# Antibody Fv variants against Piroplasmida SUI1

The target is translation initiation factor SUI1 from Piroplasmida.

Target sequence: MPLEFDITGVTDPFSHSGGSEKGRNNCSSNFVHIRNQQRNGRKSVTTVQGLQDTLDLKKVVRALKKEFSCNGTVISHPEYGPIIQLQGDKRHDVVNFLERENLCSSDQIRLHGA

Starting Fv, with heavy (HC) and light (LC) chains each numbered sequentially: VH: QVQLQESGPGLVKPSETLSLTCTVSGFTSSRLYVHWVRQAPGKGLEWLGVIDLNSPAHYNTPFTSRLTISVDTSKNQFSLKLSSVTAADTAVYYCARLTTVYGSHWGQGTLVTVSS VL: EIVLTQSPDFQSVTPKEKVTITCRASQSVGINLHWYQQKPDQSPKLLIKHASLLMSGIPSRFSGSGSGTDFTLTINSLEAEDAATYYCQQSWDPLRTFGQGTKLEIK

All structures here, and all calls on whether binding rises, falls or holds, are computed rather than measured.

## 1. LC Trp92Gln

With LC Trp92Gln in place, predicted binding is far weaker than for the starting design. This CDR-L3 tryptophan lies against target Phe14, Arg110 and His112, and its backbone hydrogen-bonds to Arg110. The variant cannot be placed reliably, but glutamine probably lacks the broad face needed to cover that patch.

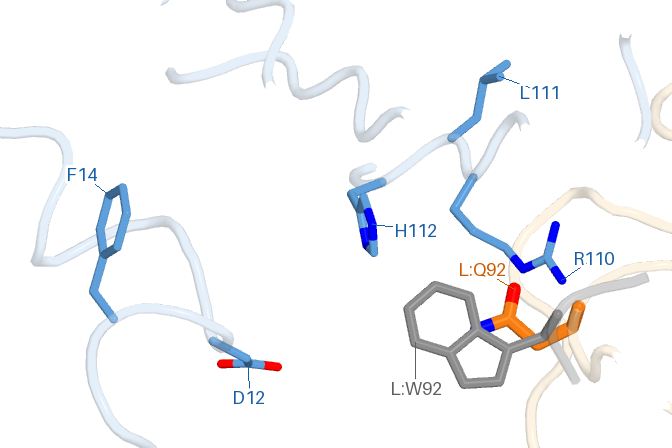
LC Trp92Gln, with the old side chain gray, the new one orange, and target residues including Phe14, Arg110 and His112 blue. Here and below, any dashes link polar atoms that lie close in one sampled model; some don't hold up in repeat predictions, and the text doesn't count them.

## 2. HC Val101His

The expected effect of HC Val101His on affinity is detrimental. In CDR-H3, valine rests against target Asn96 and Glu99, with a backbone hydrogen bond to the latter. No dependable structure emerges for histidine, which may be too bulky or polar to sit against this helix.

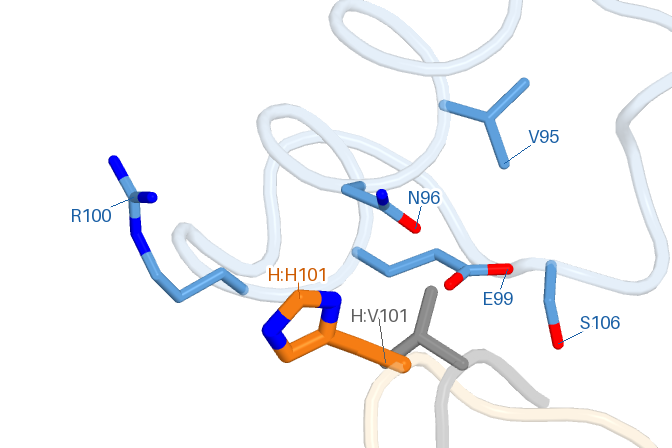
HC Val101His near target Asn96, Glu99 and Arg100.

## 3. LC Gln27Trp

In terms of predicted binding, LC Gln27Trp is a step backward. This CDR-L1 glutamine has no persistent target contact and the variant's placement is uncertain, so the contacts leave the loss unexplained.

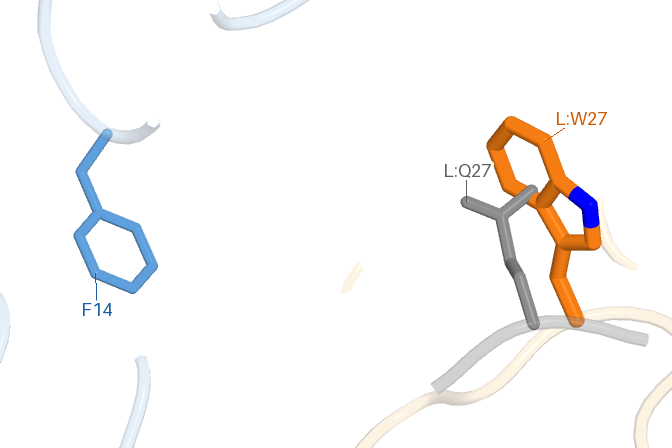
LC Gln27Trp with target Phe14.

## 4. HC Arg31Ala

With HC Arg31Ala, modelled binding is much weaker than for the running best. The CDR-H1 arginine hydrogen-bonds to target Gln52 and the backbones of Asn102 and Leu103, while lying along residues 102 to 104. The variant has no trustworthy pose, but a methyl group presumably cannot replace that reach or those hydrogen-bond donors.

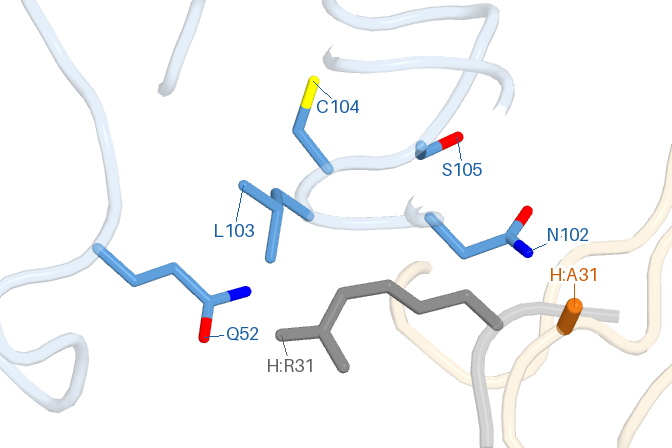
HC Arg31Ala near target Gln52, Asn102, Leu103 and Cys104.

## 5. HC Arg31Asn

HC Arg31Asn has a detrimental effect on computed affinity, though less so than alanine. Again the pose is uncertain. Asparagine can donate hydrogen bonds, which may soften the loss, but it is probably too short to bridge target Gln52 and the Asn102 loop.

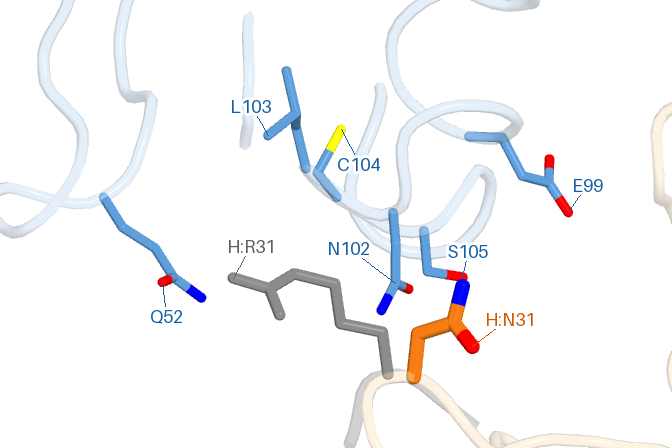
HC Arg31Asn laid onto the earlier design's pose, near target Gln52, Asn102 and Leu103.

## 6. LC Ile31Leu

For predicted binding, LC Ile31Leu is an improvement, and this variant becomes the running best. The CDR-L1 isoleucine simply touches target Leu111. Leucine keeps that contact, reaches Gly113 and forms a backbone-to-backbone hydrogen bond with Leu111. Moving the side-chain branch outward may let the two backbones approach.

The pose also shifts. LC Lys49 gains a salt bridge to target Glu99, and backbone hydrogen bonds link HC Thr99 to target Ser106 and LC His50 to target His92.

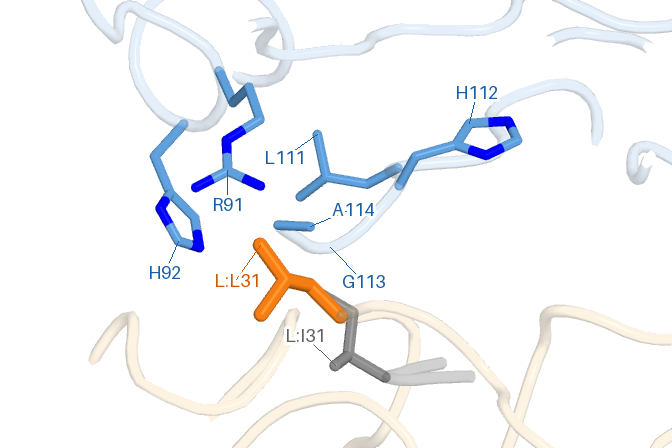
LC Ile31Leu near target Leu111, His112 and Gly113.

## 7. LC Trp92His

With LC Trp92His in place, binding is predicted to be far weaker than for the running best. Histidine retains the backbone hydrogen bond and packing with target Arg110 and even adds a hydrogen bond to it, but the His112 contact disappears and the pose moves. Together with glutamine's result, this suggests that polar groups cannot substitute for the large indole surface.

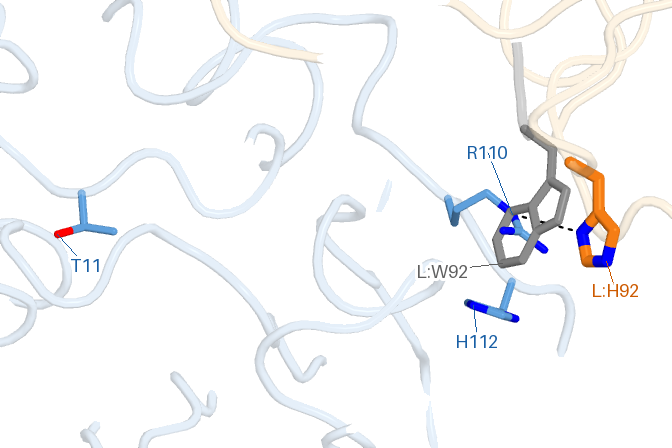
LC Trp92His near target Arg110 and His112.

## 8. HC Ser29Ile

HC Ser29Ile is expected to harm affinity. The CDR-H1 serine hydrogen-bonds to target Asn102, whereas isoleucine finds no lasting contact, and HC Tyr33 also loses touch with target Ser105. A small hydroxyl side chain seems better matched to this polar spot than a hydrocarbon.

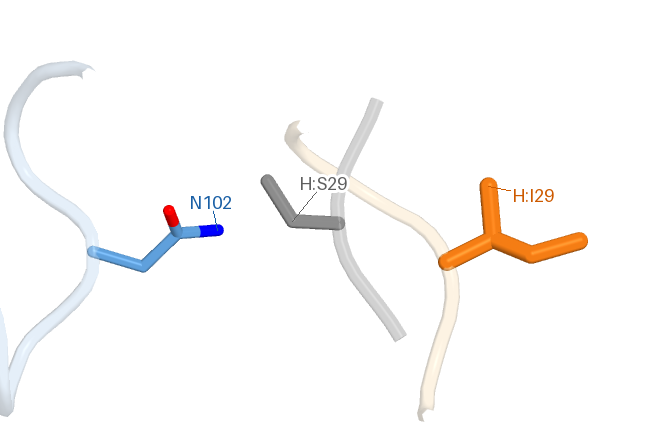
HC Ser29Ile with target Asn102.

## 9. HC Pro56Asn

In modelled binding, HC Pro56Asn improves on the running best and is carried forward. Neither residue holds a steady target contact at this CDR-H2 position in the current pose. Elsewhere, HC Tyr59 gains packing with target Arg24 and a backbone hydrogen bond to Asn25, and HC Arg31 settles against target Leu103. The benefit looks indirect, perhaps because removing proline's ring lets the loop adjust.

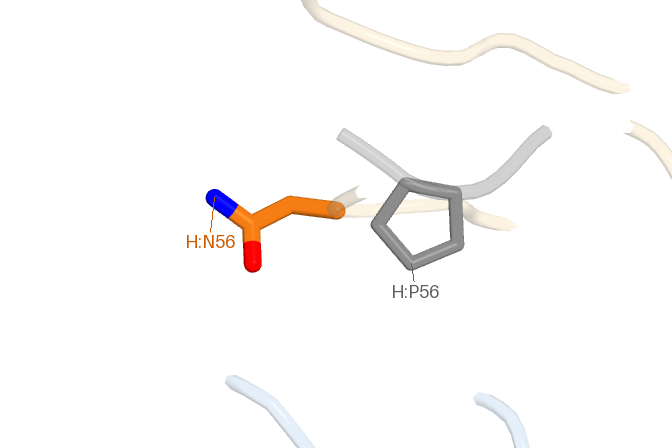
HC Pro56Asn, with no target residue close enough to draw.

## 10. LC Leu31Val

With LC Leu31Val, computed binding falls far below that of the running best. Valine still touches target Leu111 but gives up the backbone hydrogen bond to it and the contacts with His112 and Gly113. The backbone bond between LC His50 and target His92 goes too. Valine and isoleucine both branch at the beta carbon, so leucine's shape appears to matter beyond its hydrophobicity.

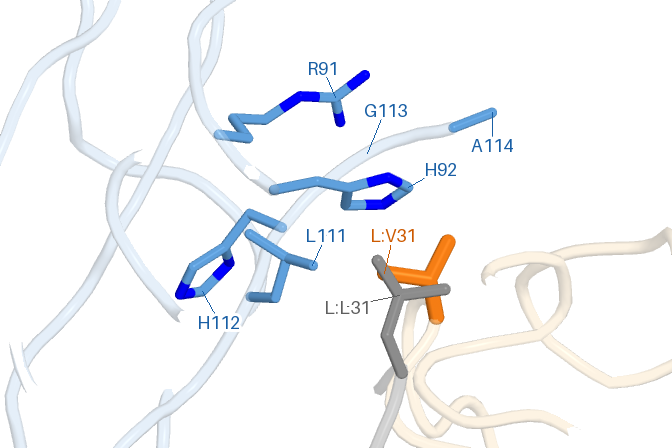
LC Leu31Val near target His92, Leu111, His112 and Gly113.

## 11. HC His58Tyr

Essentially no effect on affinity is expected from HC His58Tyr, and the running best keeps histidine. In CDR-H2, histidine leans on target Cys27, while tyrosine meets Asn25 instead, apparently an even trade between ring contacts.

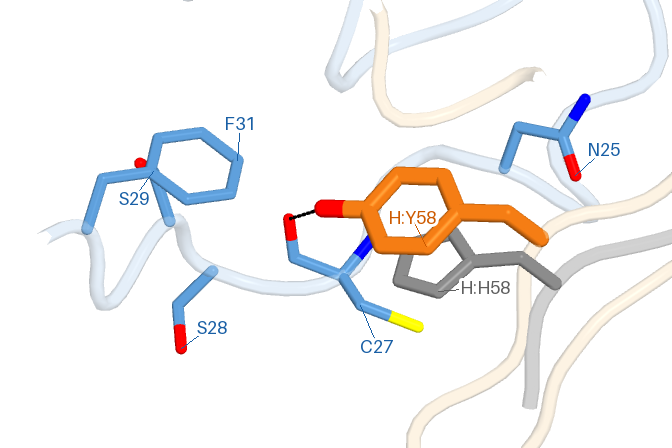
HC His58Tyr near target Asn25 and Cys27.

## 12. LC Leu95Asp

In terms of predicted binding, LC Leu95Asp is neither a gain nor a loss, and it is not retained. The CDR-L3 leucine only grazes target Asn25, and aspartate has no consistent partner, which may explain the tolerance. HC His58 picks up target Asn25 while HC Tyr33 loses target Gln108.

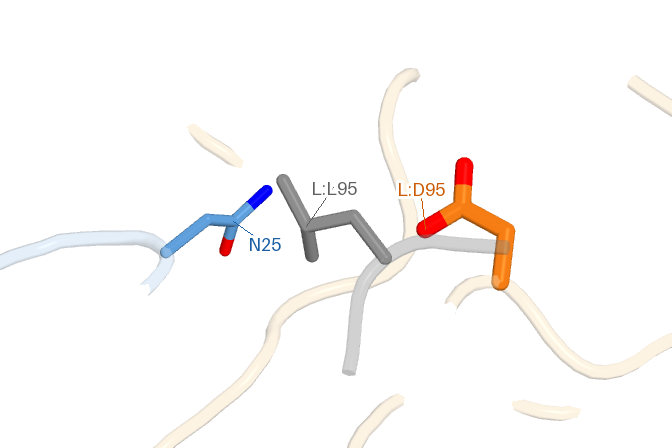
LC Leu95Asp with target Asn25.

## 13. HC His58Leu

With HC His58Leu in place, modelled binding is weaker than for the running best. Leucine merely brushes target Cys27, where histidine packs. HC Tyr59 loses its contacts with target Arg24 and Asn25, and HC Thr64 its backbone hydrogen bond to Arg24, although LC Ser91 gains one to target Arg110. Since tyrosine is tolerated, a flat ring may help support this edge of the interface.

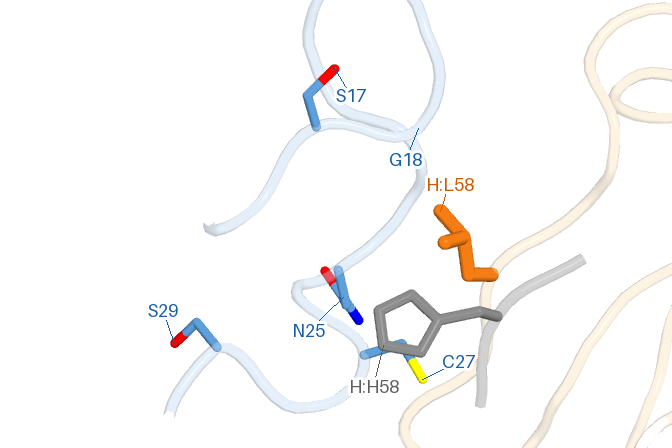
HC His58Leu near target Asn25, Cys27 and Ser29.

## 14. HC Tyr33Phe

HC Tyr33Phe leaves expected affinity about the same, so tyrosine stays. Either ring at this CDR-H1 position sits against target Ser105, Asp107 and Gln108, suggesting that the hydroxyl contributes little.

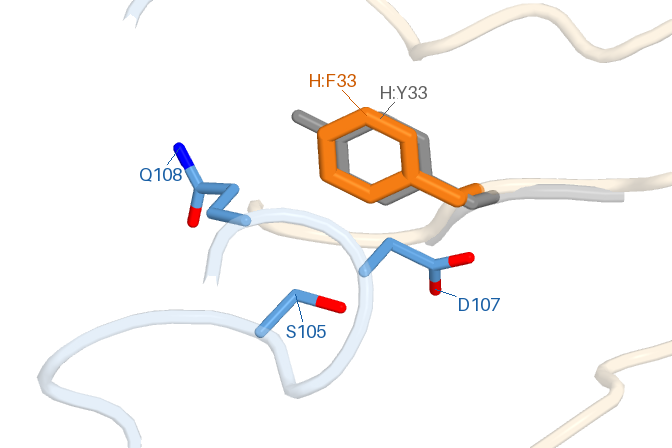
HC Tyr33Phe near target Ser105, Asp107 and Gln108.

## 15. LC His50Trp

For computed binding, LC His50Trp is a step forward, and it joins the running best. The CDR-L2 histidine contacts target Leu111 and makes a backbone hydrogen bond to target His92. Tryptophan preserves both, extends to Val95 and Ile109, and hydrogen-bonds to Glu99. Indole plausibly suits this site by offering a wide nonpolar face along with an NH donor.

The gain comes despite losing HC Val101's backbone bond to target Glu99, HC Arg31's packing with target Leu103, and LC Leu31's with target His112.

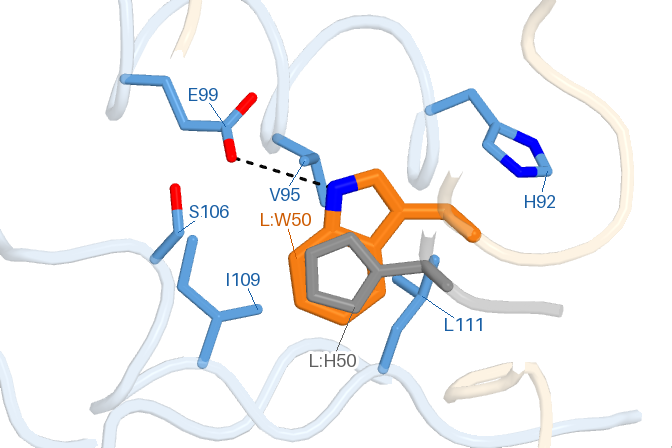
LC His50Trp near target Val95, Glu99, Ile109 and Leu111.

## 16. LC Gly30Leu

With LC Gly30Leu, predicted binding is weaker than for the running best. The CDR-L1 glycine skims target Leu111 and Gly113, while leucine rests on His112. New contacts join LC Leu31, Lys49 and Trp92 to target Gly113, Asn96 and Phe14, respectively, but LC Trp50 loses its hydrogen bond to target Glu99. That loss, or reduced backbone freedom, may outweigh the additions.

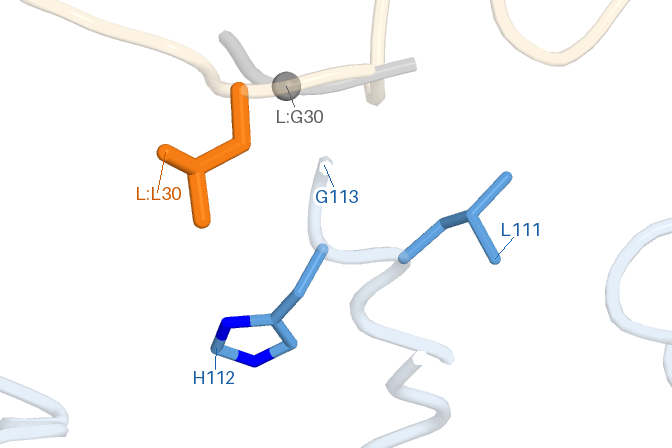
LC Gly30Leu near target Leu111, His112 and Gly113.

## What this target wants from a binder

The best design overall carries LC Ile31Leu, HC Pro56Asn and LC His50Trp. It is predicted to bind far better than the start, with a confidently modelled interface.

Final sequence: VH: QVQLQESGPGLVKPSETLSLTCTVSGFTSSRLYVHWVRQAPGKGLEWLGVIDLNSNAHYNTPFTSRLTISVDTSKNQFSLKLSSVTAADTAVYYCARLTTVYGSHWGQGTLVTVSS VL: EIVLTQSPDFQSVTPKEKVTITCRASQSVGLNLHWYQQKPDQSPKLLIKWASLLMSGIPSRFSGSGSGTDFTLTINSLEAEDAATYYCQQSWDPLRTFGQGTKLEIK

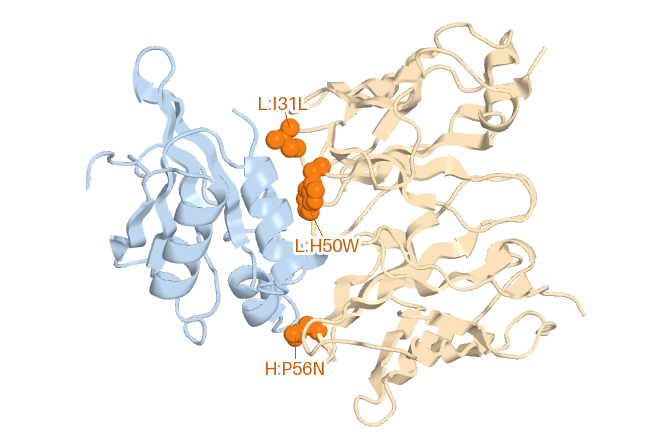
The whole final complex, with the target pale blue, the binder pale orange and side chains that differ from the start as orange spheres.

The predictions favor a light chain that covers the target strand from Ile109 to Leu111 and its neighbors, using tryptophans at LC 50 and 92 and leucine at LC 31. Polar contacts surround that patch: LC Lys49 pairs with target Glu99, while LC Arg96 and HC His35 engage target Asp107, although no variant tests these three.

On the heavy chain, they favor arginine's long reach at 31, a small hydrogen-bonding residue at 29, compact valine at 101, aromatic rings at 33 and 58, and asparagine over proline at 56.

They argue against beta branching at LC 31, smaller polar residues at LC 92, shortening HC Arg31, and added bulk at LC 27, LC 30 or HC 101. Extra contacts alone do not ensure better predicted binding.